Side-chain changes in a minibinder against an Oscillibacter PilZ domain-containing protein

The starting design was a 67-residue minibinder that sat against a PilZ domain-containing protein from Oscillibacter, using two helices and the short strand between them. Every structure and effect described here was computed rather than measured.

Target sequence: MAFTSTDSQKKPGTSQQASSAELREAVGHLCEVRKPNNTLVFLGRVQGLDGKALSVWPAGGREAPPVIYNDEFKLILHVPQKPALVWMGSVCGSSRSFWKLDNLVKCHRKEQRVNFRQPVSLRANALCINAMYPDSPRGENQYYSRLCKVVDVSLGGIQLRGQDHYRPGDHLLLTNLWLDHSQPQPFVFTVQVRWAEQISSVEWRFGCFFELMSIRDEDRLCAAILELQRMDIASHSN

Starting binder sequence: MSETEIERLLKVGKALARFVDLVQKKKGSDNVKISAKEIEAIIAKIYNSDLDDEEIEEFLEELLESR

Structure prediction before any mutation:
Amino acid sequence: MAFTSTDSQKKPGTSQQASSAELREAVGHLCEVRKPNNTLVFLGRVQGLDGKALSVWPAGGREAPPVIYNDEFKLILHVPQKPALVWMGSVCGSSRSFWKLDNLVKCHRKEQRVNFRQPVSLRANALCINAMYPDSPRGENQYYSRLCKVVDVSLGGIQLRGQDHYRPGDHLLLTNLWLDHSQPQPFVFTVQVRWAEQISSVEWRFGCFFELMSIRDEDRLCAAILELQRMDIASHSN
Amino acid sequence: MSETEIERLLKVGKALARFVDLVQKKKGSDNVKISAKEIEAIIAKIYNSDLDDEEIEEFLEELLESR
């Protein structure tokens, strides 16, 4: 029997188990829990790893909904500086505070291309802050804080449109962003540009990933996205 | 990056956001210039400091006046 030596070299089929390293990396990060049909169940955070099972807690101290053991769910994981990862898992434990998901496997490529971003029509100011980062280009003596359009938002990032040519790797400070008017303060984010696309002679579109945030800012973001989604659903019901 | 380094970068980011707001209000425009030297000055003053919010505000107002 050669299970121990050959199992580590097994070629993947159409789905792969999440590796121990990938599971460990998930701990501490924002996630979405969705039904297989992509209906949102809750936004939350991976709080722990027990063997190969992840403990997932709803953000902001919200209660976890009741669930049937062995039901399957999508886990969309937002690790900083990385694209969202989409896994399927089964409930192996639950309480009022959290779910445990095991048998975590990577979804097929088709499922990973599903867009989990909330469309919006908002504005924010953007300022390049490469000077704050020692490994960034420092070729500019002046930076401009410019009004940009916000096209969509997710737990992992934000898409912008504007007149400046930010490049992949640039760091931006986003301010005056009112994702949720019920909150007393606008959002302040630091983001990194991951891709840029020219859409006209004078306008660019930017895909940005959030830098690390405080737990408070993460909880505020989760609440804001839930409210934006609620408002979007309500507007389409009329 | 350690938890302390994250907290220091977040503190600098908030101070810079406040500085941009002050410049915008003084100029009366959303579109304003911020120099690399101003960003570096905010980092140098704030990153390793234990300044309270009032002390930070005073520094930012002094930086604004030196423009």
């Amino acid at each position: 029997m050669a299970f121990t030596s050959t199992d580590s070299q097994k070629k993947p089929g159409t789905s792969q188990q999440a590796s121990s390293a990938e599971l460990r990396e998930a701990v501490g990060h924002l996630c979405e829990v969705r039904k297989p049909n992509n209906t949102l169940v809750f936004l939350g955070r991976v709080q722990g790893l027990d063997g190969k099972a992840l403990s997932v807690w709803p953000a902001g101290g919200r209660e976890a909904p009741p669930v049937i053991y062995n039901d399957e769910f999508k886990l969309i994981l937002h690790v900083p500086q990385k694209p969202a990862l989409v896994w399927m898992g089964s409930v192996c434990g639950s309480s009022r505070s959290f779910w445990k998901l095991d048998n975590l496997v990577k979804c097929h490529r088709k499922e990973q291309r599903v867009n989990f971003r909330q469309p919006v029509s908002l504005r924010a100011n953007a300022l390049c802050i490469n000077a704050m980062y020692p490994d960034s280009p420092r070729g500019e003596n002046q930076y401009y804080s410019r009004l940009c359009k916000v096209v969509d938002v997710s737990l992992g990032g934000i898409q912008l449109r504007g007149q400046d040519h930010y490049r992949p790797g640039d760091h931006l400070l986003l301010t005056n962003l009112w994702l949720d008017h019920s909150q007393p303060q606008p959002f302040v984010f630091t983001v990194q540009v991951r891709w840029a696309e020219q859409i006209s002679s004078v306008e660019w579109r930017f895909g940005c990933f959030f830098e690390l945030m405080s737990i408070r800012d993460e909880d505020r973001l989760c609440a804001a996205i839930l409210e934006l989604q609620r408002m979007d659903i309500a507007s389409h019901s009329n | 990056m350690s938890e302390t380094e994250i907290e220091r970068l977040l503190k600098v980011g908030k101070a810079l956001a406040r500085f941009v707001d002050l410049v915008q209000k003084k100029k009366g425009s959303d579109n304003v210039k911020i120099s690399a030297k101003e960003i570096e000055a905010i980092i140098a003053k704030i990153y390793n400091s234990d300044l309270d919010d009032e002390e930070i505000e005073e520094f930012l107002e002094e930086l604004l006046e030196s423009r």

The binder's first helix ran across a largely nonpolar surface, with Leu16 resting on target Leu127, Ile129 and Leu173. Its strand paired with a target strand through backbone hydrogen bonds, from Val32 to target Ser145 and from Ile34 to target Tyr143. Its second helix covered target Ala131 and Met132. Each variant was made from, and compared with, the best design so far, called the parent sequence.

The first variant was Ile34Phe + Ile43Val. Ile34 had leaned on target Leu127, and Ile43 on target Met132. After these changes, predicted affinity was about level with that of the parent sequence, which was kept. Both new residues preserved those contacts and the strand pairing held, suggesting some latitude in nonpolar size at these sites.

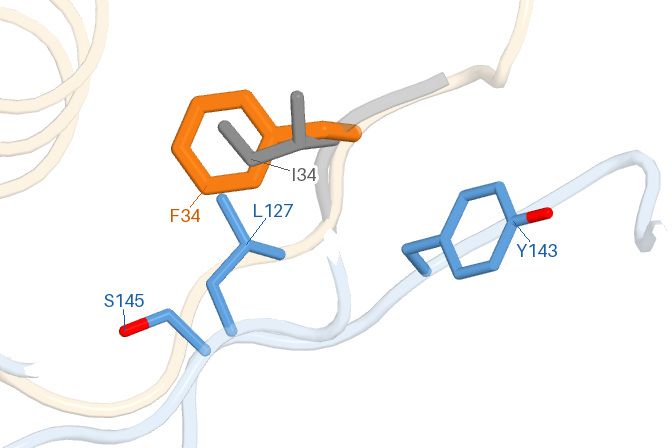
Ile34Phe near target Leu127, Tyr143 and Ser145, with the old side chain gray, the new one orange and target residues blue. In every panel, a dashed line is a polar contact in that particular model; the description keeps to bonds found in a majority of the models.

Leu9Phe + Ala17Leu altered the first helix, where Leu9 had grazed target Met132 and Ala17 had rested on target Val188. Relative to the parent sequence, the variant was predicted to bind far worse. Phe9 spread over target Ile129, Met132, Tyr133 and Thr190, and Leu17 met target Thr175 instead of Val188. However, binder Leu16 lost target Leu173, and binder Ile34 lost target Leu127. The added bulk may have displaced the existing packing.

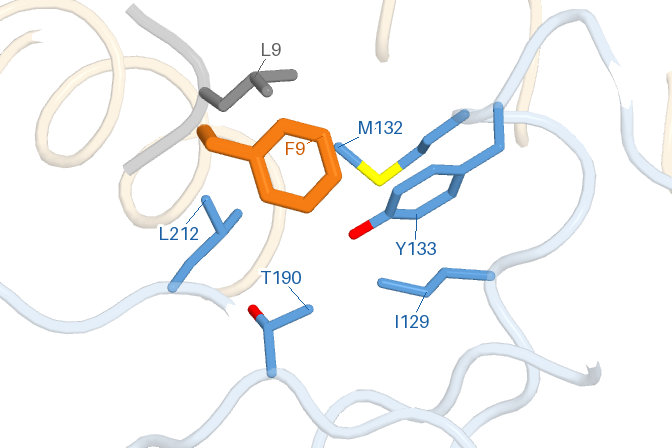
Leu9Phe with target Ile129, Met132, Tyr133 and Thr190.

Ala17Leu + Ile39Tyr paired the same change beside target Val188 with one in the second helix, where Ile39 had touched target Ala131 and Tyr143. In the prediction, this pair greatly underperformed the parent sequence. No reliable binding arrangement emerged, so crowding by the two larger side chains was only a possible explanation.

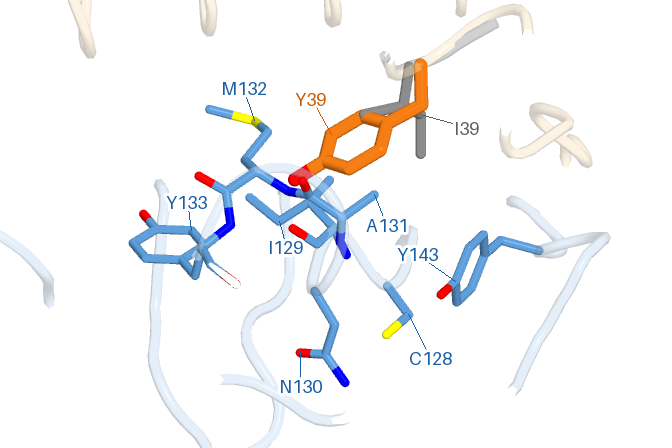
Ile39Tyr, overlaid on the parent sequence's pose, near target Ala131, Met132 and Tyr143.

Leu9Gln + Leu10Ile replaced one leucine at the margin of target Met132 and another lying on target Ser214. Compared with the parent sequence, it produced roughly equivalent modelled binding and was not retained. Gln9 only brushed target Met132 and Tyr133, while Ile10 settled on target Met213. Position 9 seemed peripheral enough to accept a polar group.

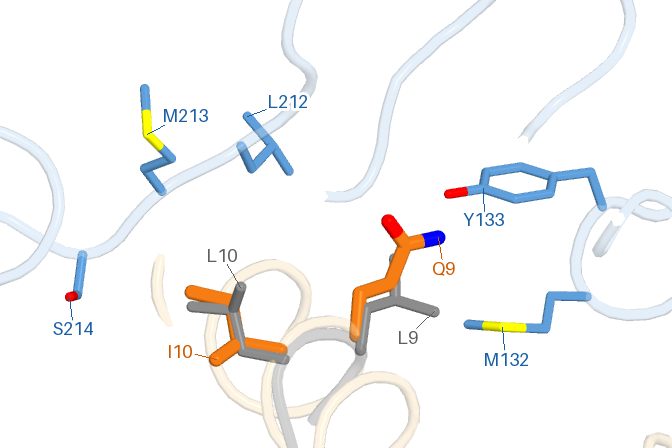
Leu9Gln + Leu10Ile with target Met132, Tyr133, Met213 and Ser214.

Next came Leu16Ile + Asp30Asn. Leu16 had contacted target Leu127, Ile129 and Leu173, and the backbone of loop residue Asp30 had hydrogen-bonded to target Asn125. The binder then showed a loss in predicted affinity. Asn30 kept the backbone bond, whereas Ile16 exchanged target Leu127 for Met132. Isoleucine branches closer to the backbone than leucine and may have fitted this patch less well, although the change was not tested alone.

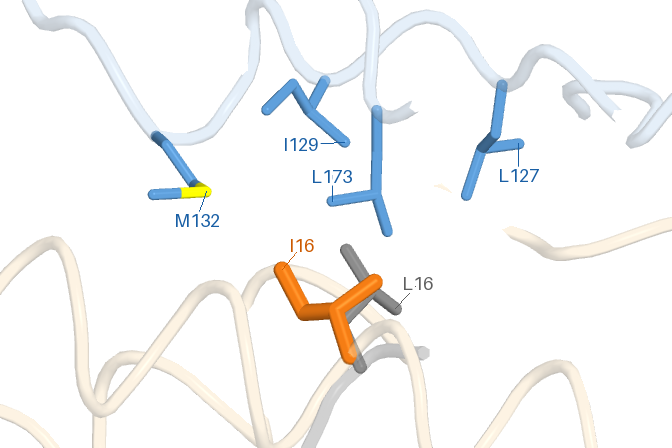
Leu16Ile among target Leu127, Ile129, Met132 and Leu173.

Ala17Met + Val32Phe changed the alanine on target Val188 and the valine paired with target Ser145. This variant was expected to bind far worse than the parent sequence, and it could not be placed on the target with confidence. Another large residue at position 17 had accompanied a large loss, hinting at limited room, though Phe32 could also have contributed.

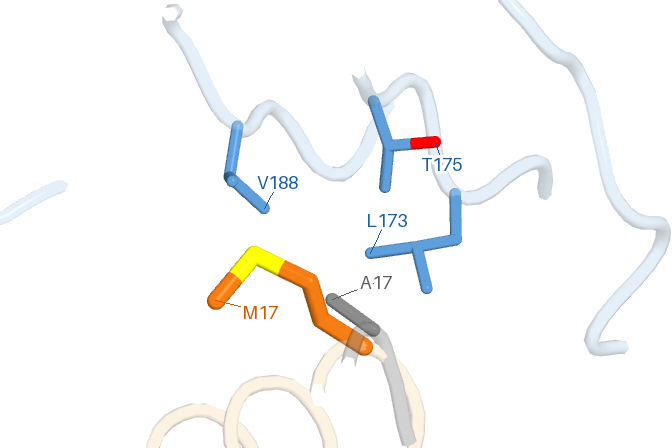
Ala17Met with target Leu173, Thr175 and Val188.

In Val20Leu + Ile34Arg, the original valine had lightly touched target Leu127 and Ser145, and the isoleucine had covered Leu127 while pairing with target Tyr143. The variant fell far short of the parent sequence in computed binding. Its position on the target was uncertain, but a charge against nonpolar Leu127 would plausibly be costly where phenylalanine had been tolerated.

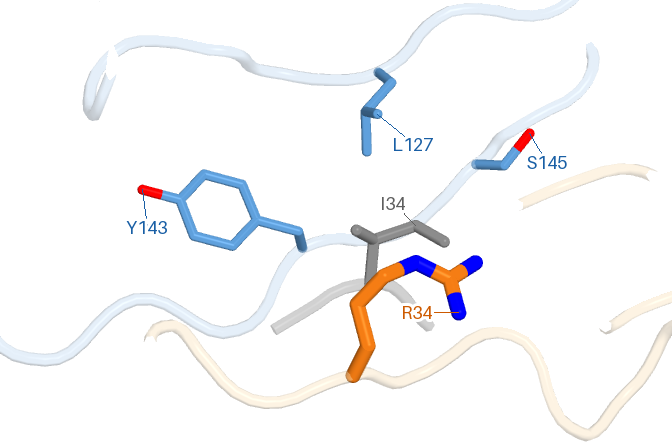
Ile34Arg with target Leu127, Tyr143 and Ser145.

Ile6Lys + Lys14Gln lay in the first helix. Ile6 had rested on target Leu212, and Lys14 had lacked a consistent partner. The changes produced tighter predicted binding, and this variant became the parent sequence. Lys6 still lay on Leu212 and added a hydrogen bond to the backbone of target Met213. Gln14 skimmed target Val188 and Asp217, and binder Leu10 gained contact with target Leu212. Lysine, with its nonpolar stem and polar tip, may have suited this site, but either change could have supplied the gain.

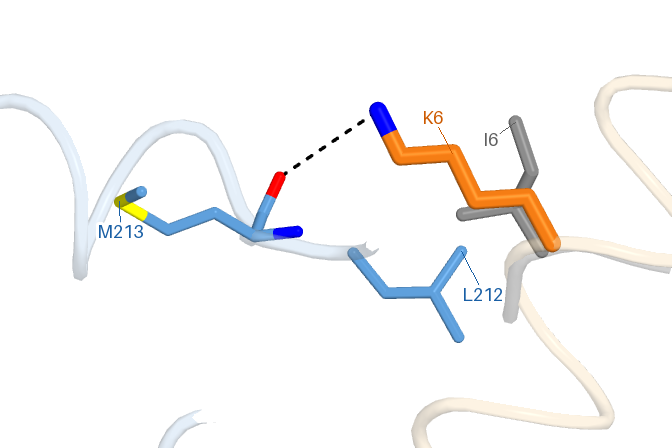
Ile6Lys beside target Leu212 and Met213.

Leu10Arg + Lys33Thr followed. Leu10 had by now lain along target Leu212, Met213 and Ser214, and Lys33 against target Tyr144. After these changes, the binder showed a gain in predicted affinity, and both were carried into the parent sequence. Arg10 hydrogen-bonded to the backbone of target Leu212 while staying on Ser214, and Thr33 touched target Gln142. The new bond may have helped, as may threonine's preference for strands.

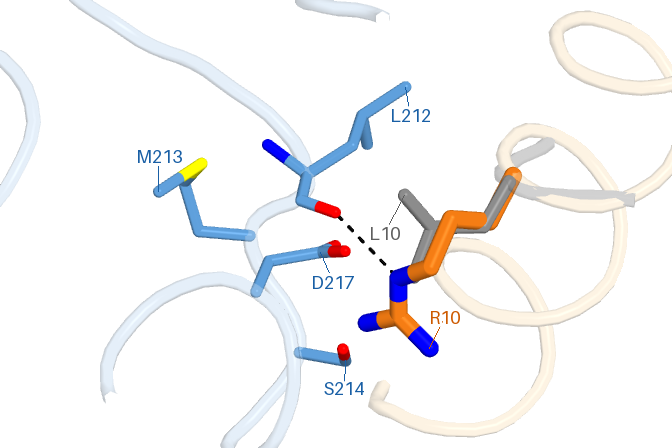
Leu10Arg with target Leu212, Met213, Ser214 and Asp217.

Lys6Val + Asp30His replaced a lysine that now simply lay on target Leu212 and the aspartate bonded through its backbone to target Asn125. It was predicted to bind about as well as the parent sequence, which stayed in place. Val6 kept the Leu212 contact. His30 kept the backbone bond, added another to Asn125 and touched target Leu147, while binder Arg10 formed a salt bridge with target Asp217. The contacts did not explain the lack of gain.

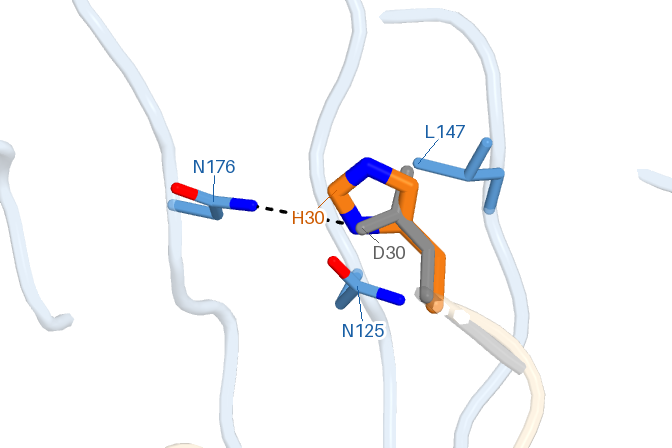
Asp30His with target Asn125, Leu147 and Asn176.

Val12Trp + Asn31Asp changed a valine on target Met132 and a loop asparagine hydrogen-bonded to the backbone of target Leu147. The pair greatly underperformed the parent sequence in modelled binding. Trp12 covered target Ile129 and Met132, and Asp31 kept the bond, but binder Ile39 lost target Ala131. The large ring may have nudged the second helix aside, though the new charge could also have mattered.

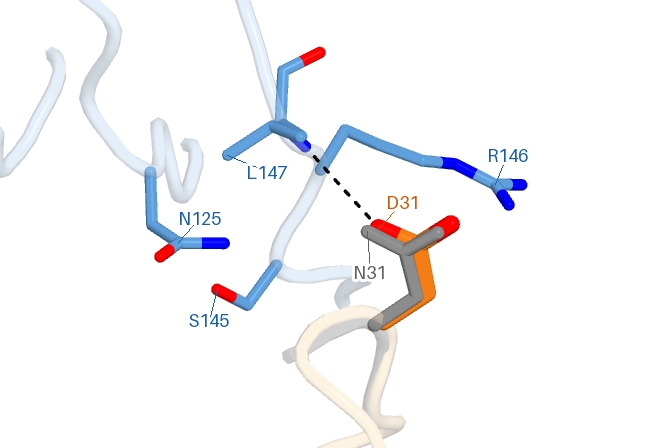
Asn31Asp with target Asn125, Ser145, Arg146 and Leu147.

Asp30Glu + Asp52Thr involved two loop residues, the first bonded to target Asn125 and the second without lasting target contact. It produced essentially equivalent predicted binding and was not adopted. Glu30 kept the backbone bond, reached target Leu147 and formed a salt bridge with target Arg123, while Thr52 remained unengaged. Surface salt bridges compete with water, which perhaps limited the benefit.

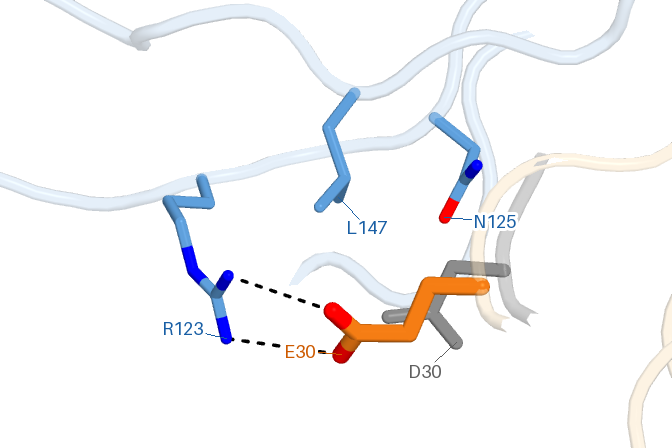
Asp30Glu with target Arg123, Asn125 and Leu147.

Leu9Met + Leu16Tyr replaced Leu9, now lying on target Leu212, and Leu16, on target Leu127 and Leu173. Afterwards the binder showed a large loss in computed affinity. Met9 added target Met132 and Tyr133, and Tyr16 touched target Ile129, Met132 and Leu173 but not Leu127. Isoleucine at position 16 had shifted the same way, suggesting that leucine's shape suited this patch.

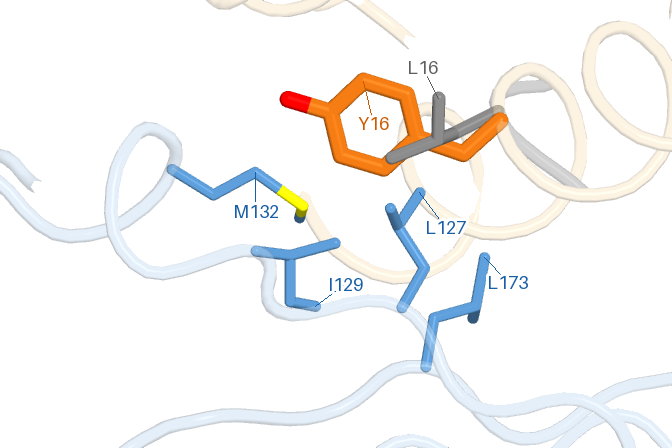
Leu16Tyr among target Leu127, Ile129, Met132 and Leu173.

Ala17Ser + Asp30Phe revisited the contacts with target Val188 and Asn125. Relative to the parent sequence, which was again kept, it was expected to bind about the same. Ser17 stayed on Val188, probably because it was small enough. Phe30 touched target Leu147 and retained the bond to Asn125, a backbone interaction that apparently needed no particular side chain.

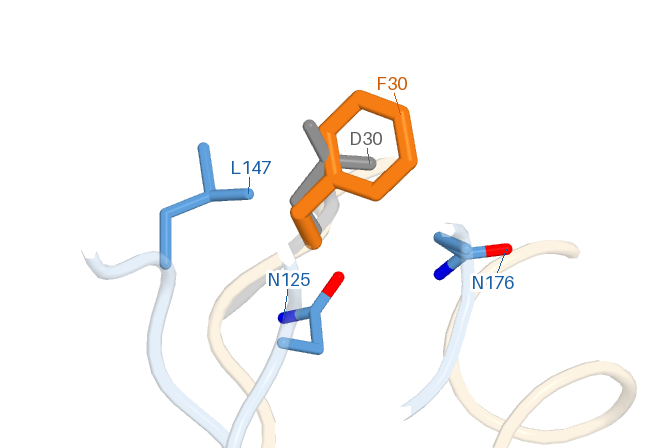
Asp30Phe with target Asn125, Leu147 and Asn176.

In Arg10Pro + Val12Ile, the original arginine had engaged target Leu212 and Ser214, and the valine target Met132. The variant stood far below the parent sequence in predicted binding. Ile12 stayed on Met132, but Pro10 lost the hydrogen bond and made only glancing contacts. Binder Leu9 left target Leu212, and binder Leu16 moved from target Leu127 and Leu173 to Met132. Proline cannot donate a helical hydrogen bond and probably distorted the first helix, although Ile12 may have shared in the loss.

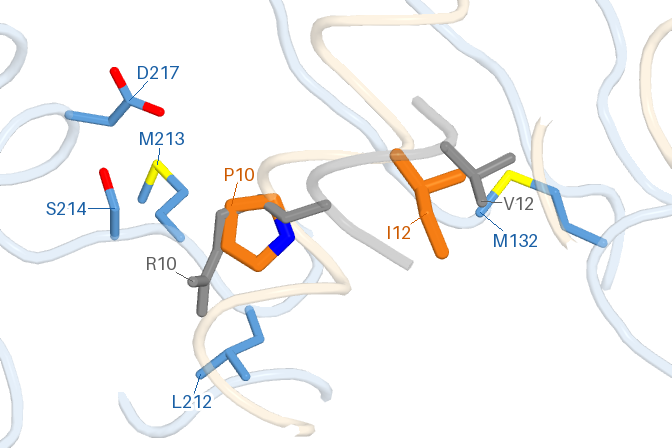
Arg10Pro + Val12Ile with target Met132, Leu212, Met213 and Ser214.

The best design therefore carried Ile6Lys + Leu10Arg + Lys14Gln + Lys33Thr. It was predicted to bind far better than the starting design, with a confidently modelled interface.

Final binder sequence: MSETEKERLRKVGQALARFVDLVQKKKGSDNVTISAKEIEAIIAKIYNSDLDDEEIEEFLEELLESR

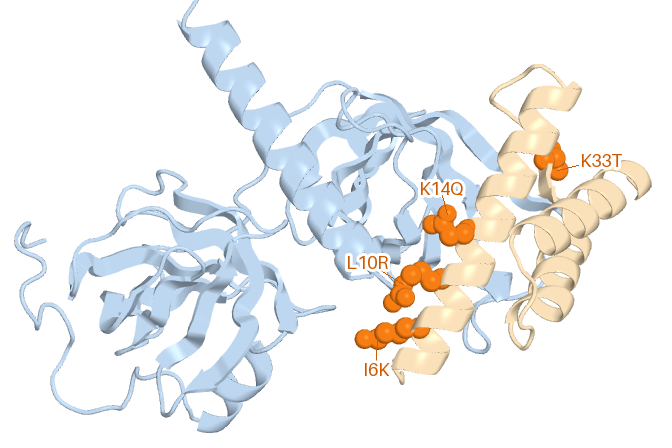
The final complex, with the target pale blue, the binder pale orange and the changed side chains as orange spheres.

Overall, the predictions favored a binder that paired its backbone with target Asn141, Tyr143 and Ser145 and preserved a close nonpolar fit alongside. That meant leucine at binder position 16 on target Leu127 and Leu173, a small residue at 17 on target Val188, and a nonpolar residue at 34. Binder Val12, Ile39 and a nonpolar residue at 43 covered target Ala131 and Met132. Both predicted gains placed a long hydrogen-bond donor, binder Lys6 or Arg10, near the target's Leu212 loop, accompanied by Gln14 and Thr33 respectively, although valine also served at 6. Position 30 accepted varied side chains without clear benefit. With the caution that changes always came in pairs, the predictions argued against bulk at 12 or 17, replacing Leu16, arginine at 34 and proline at 10.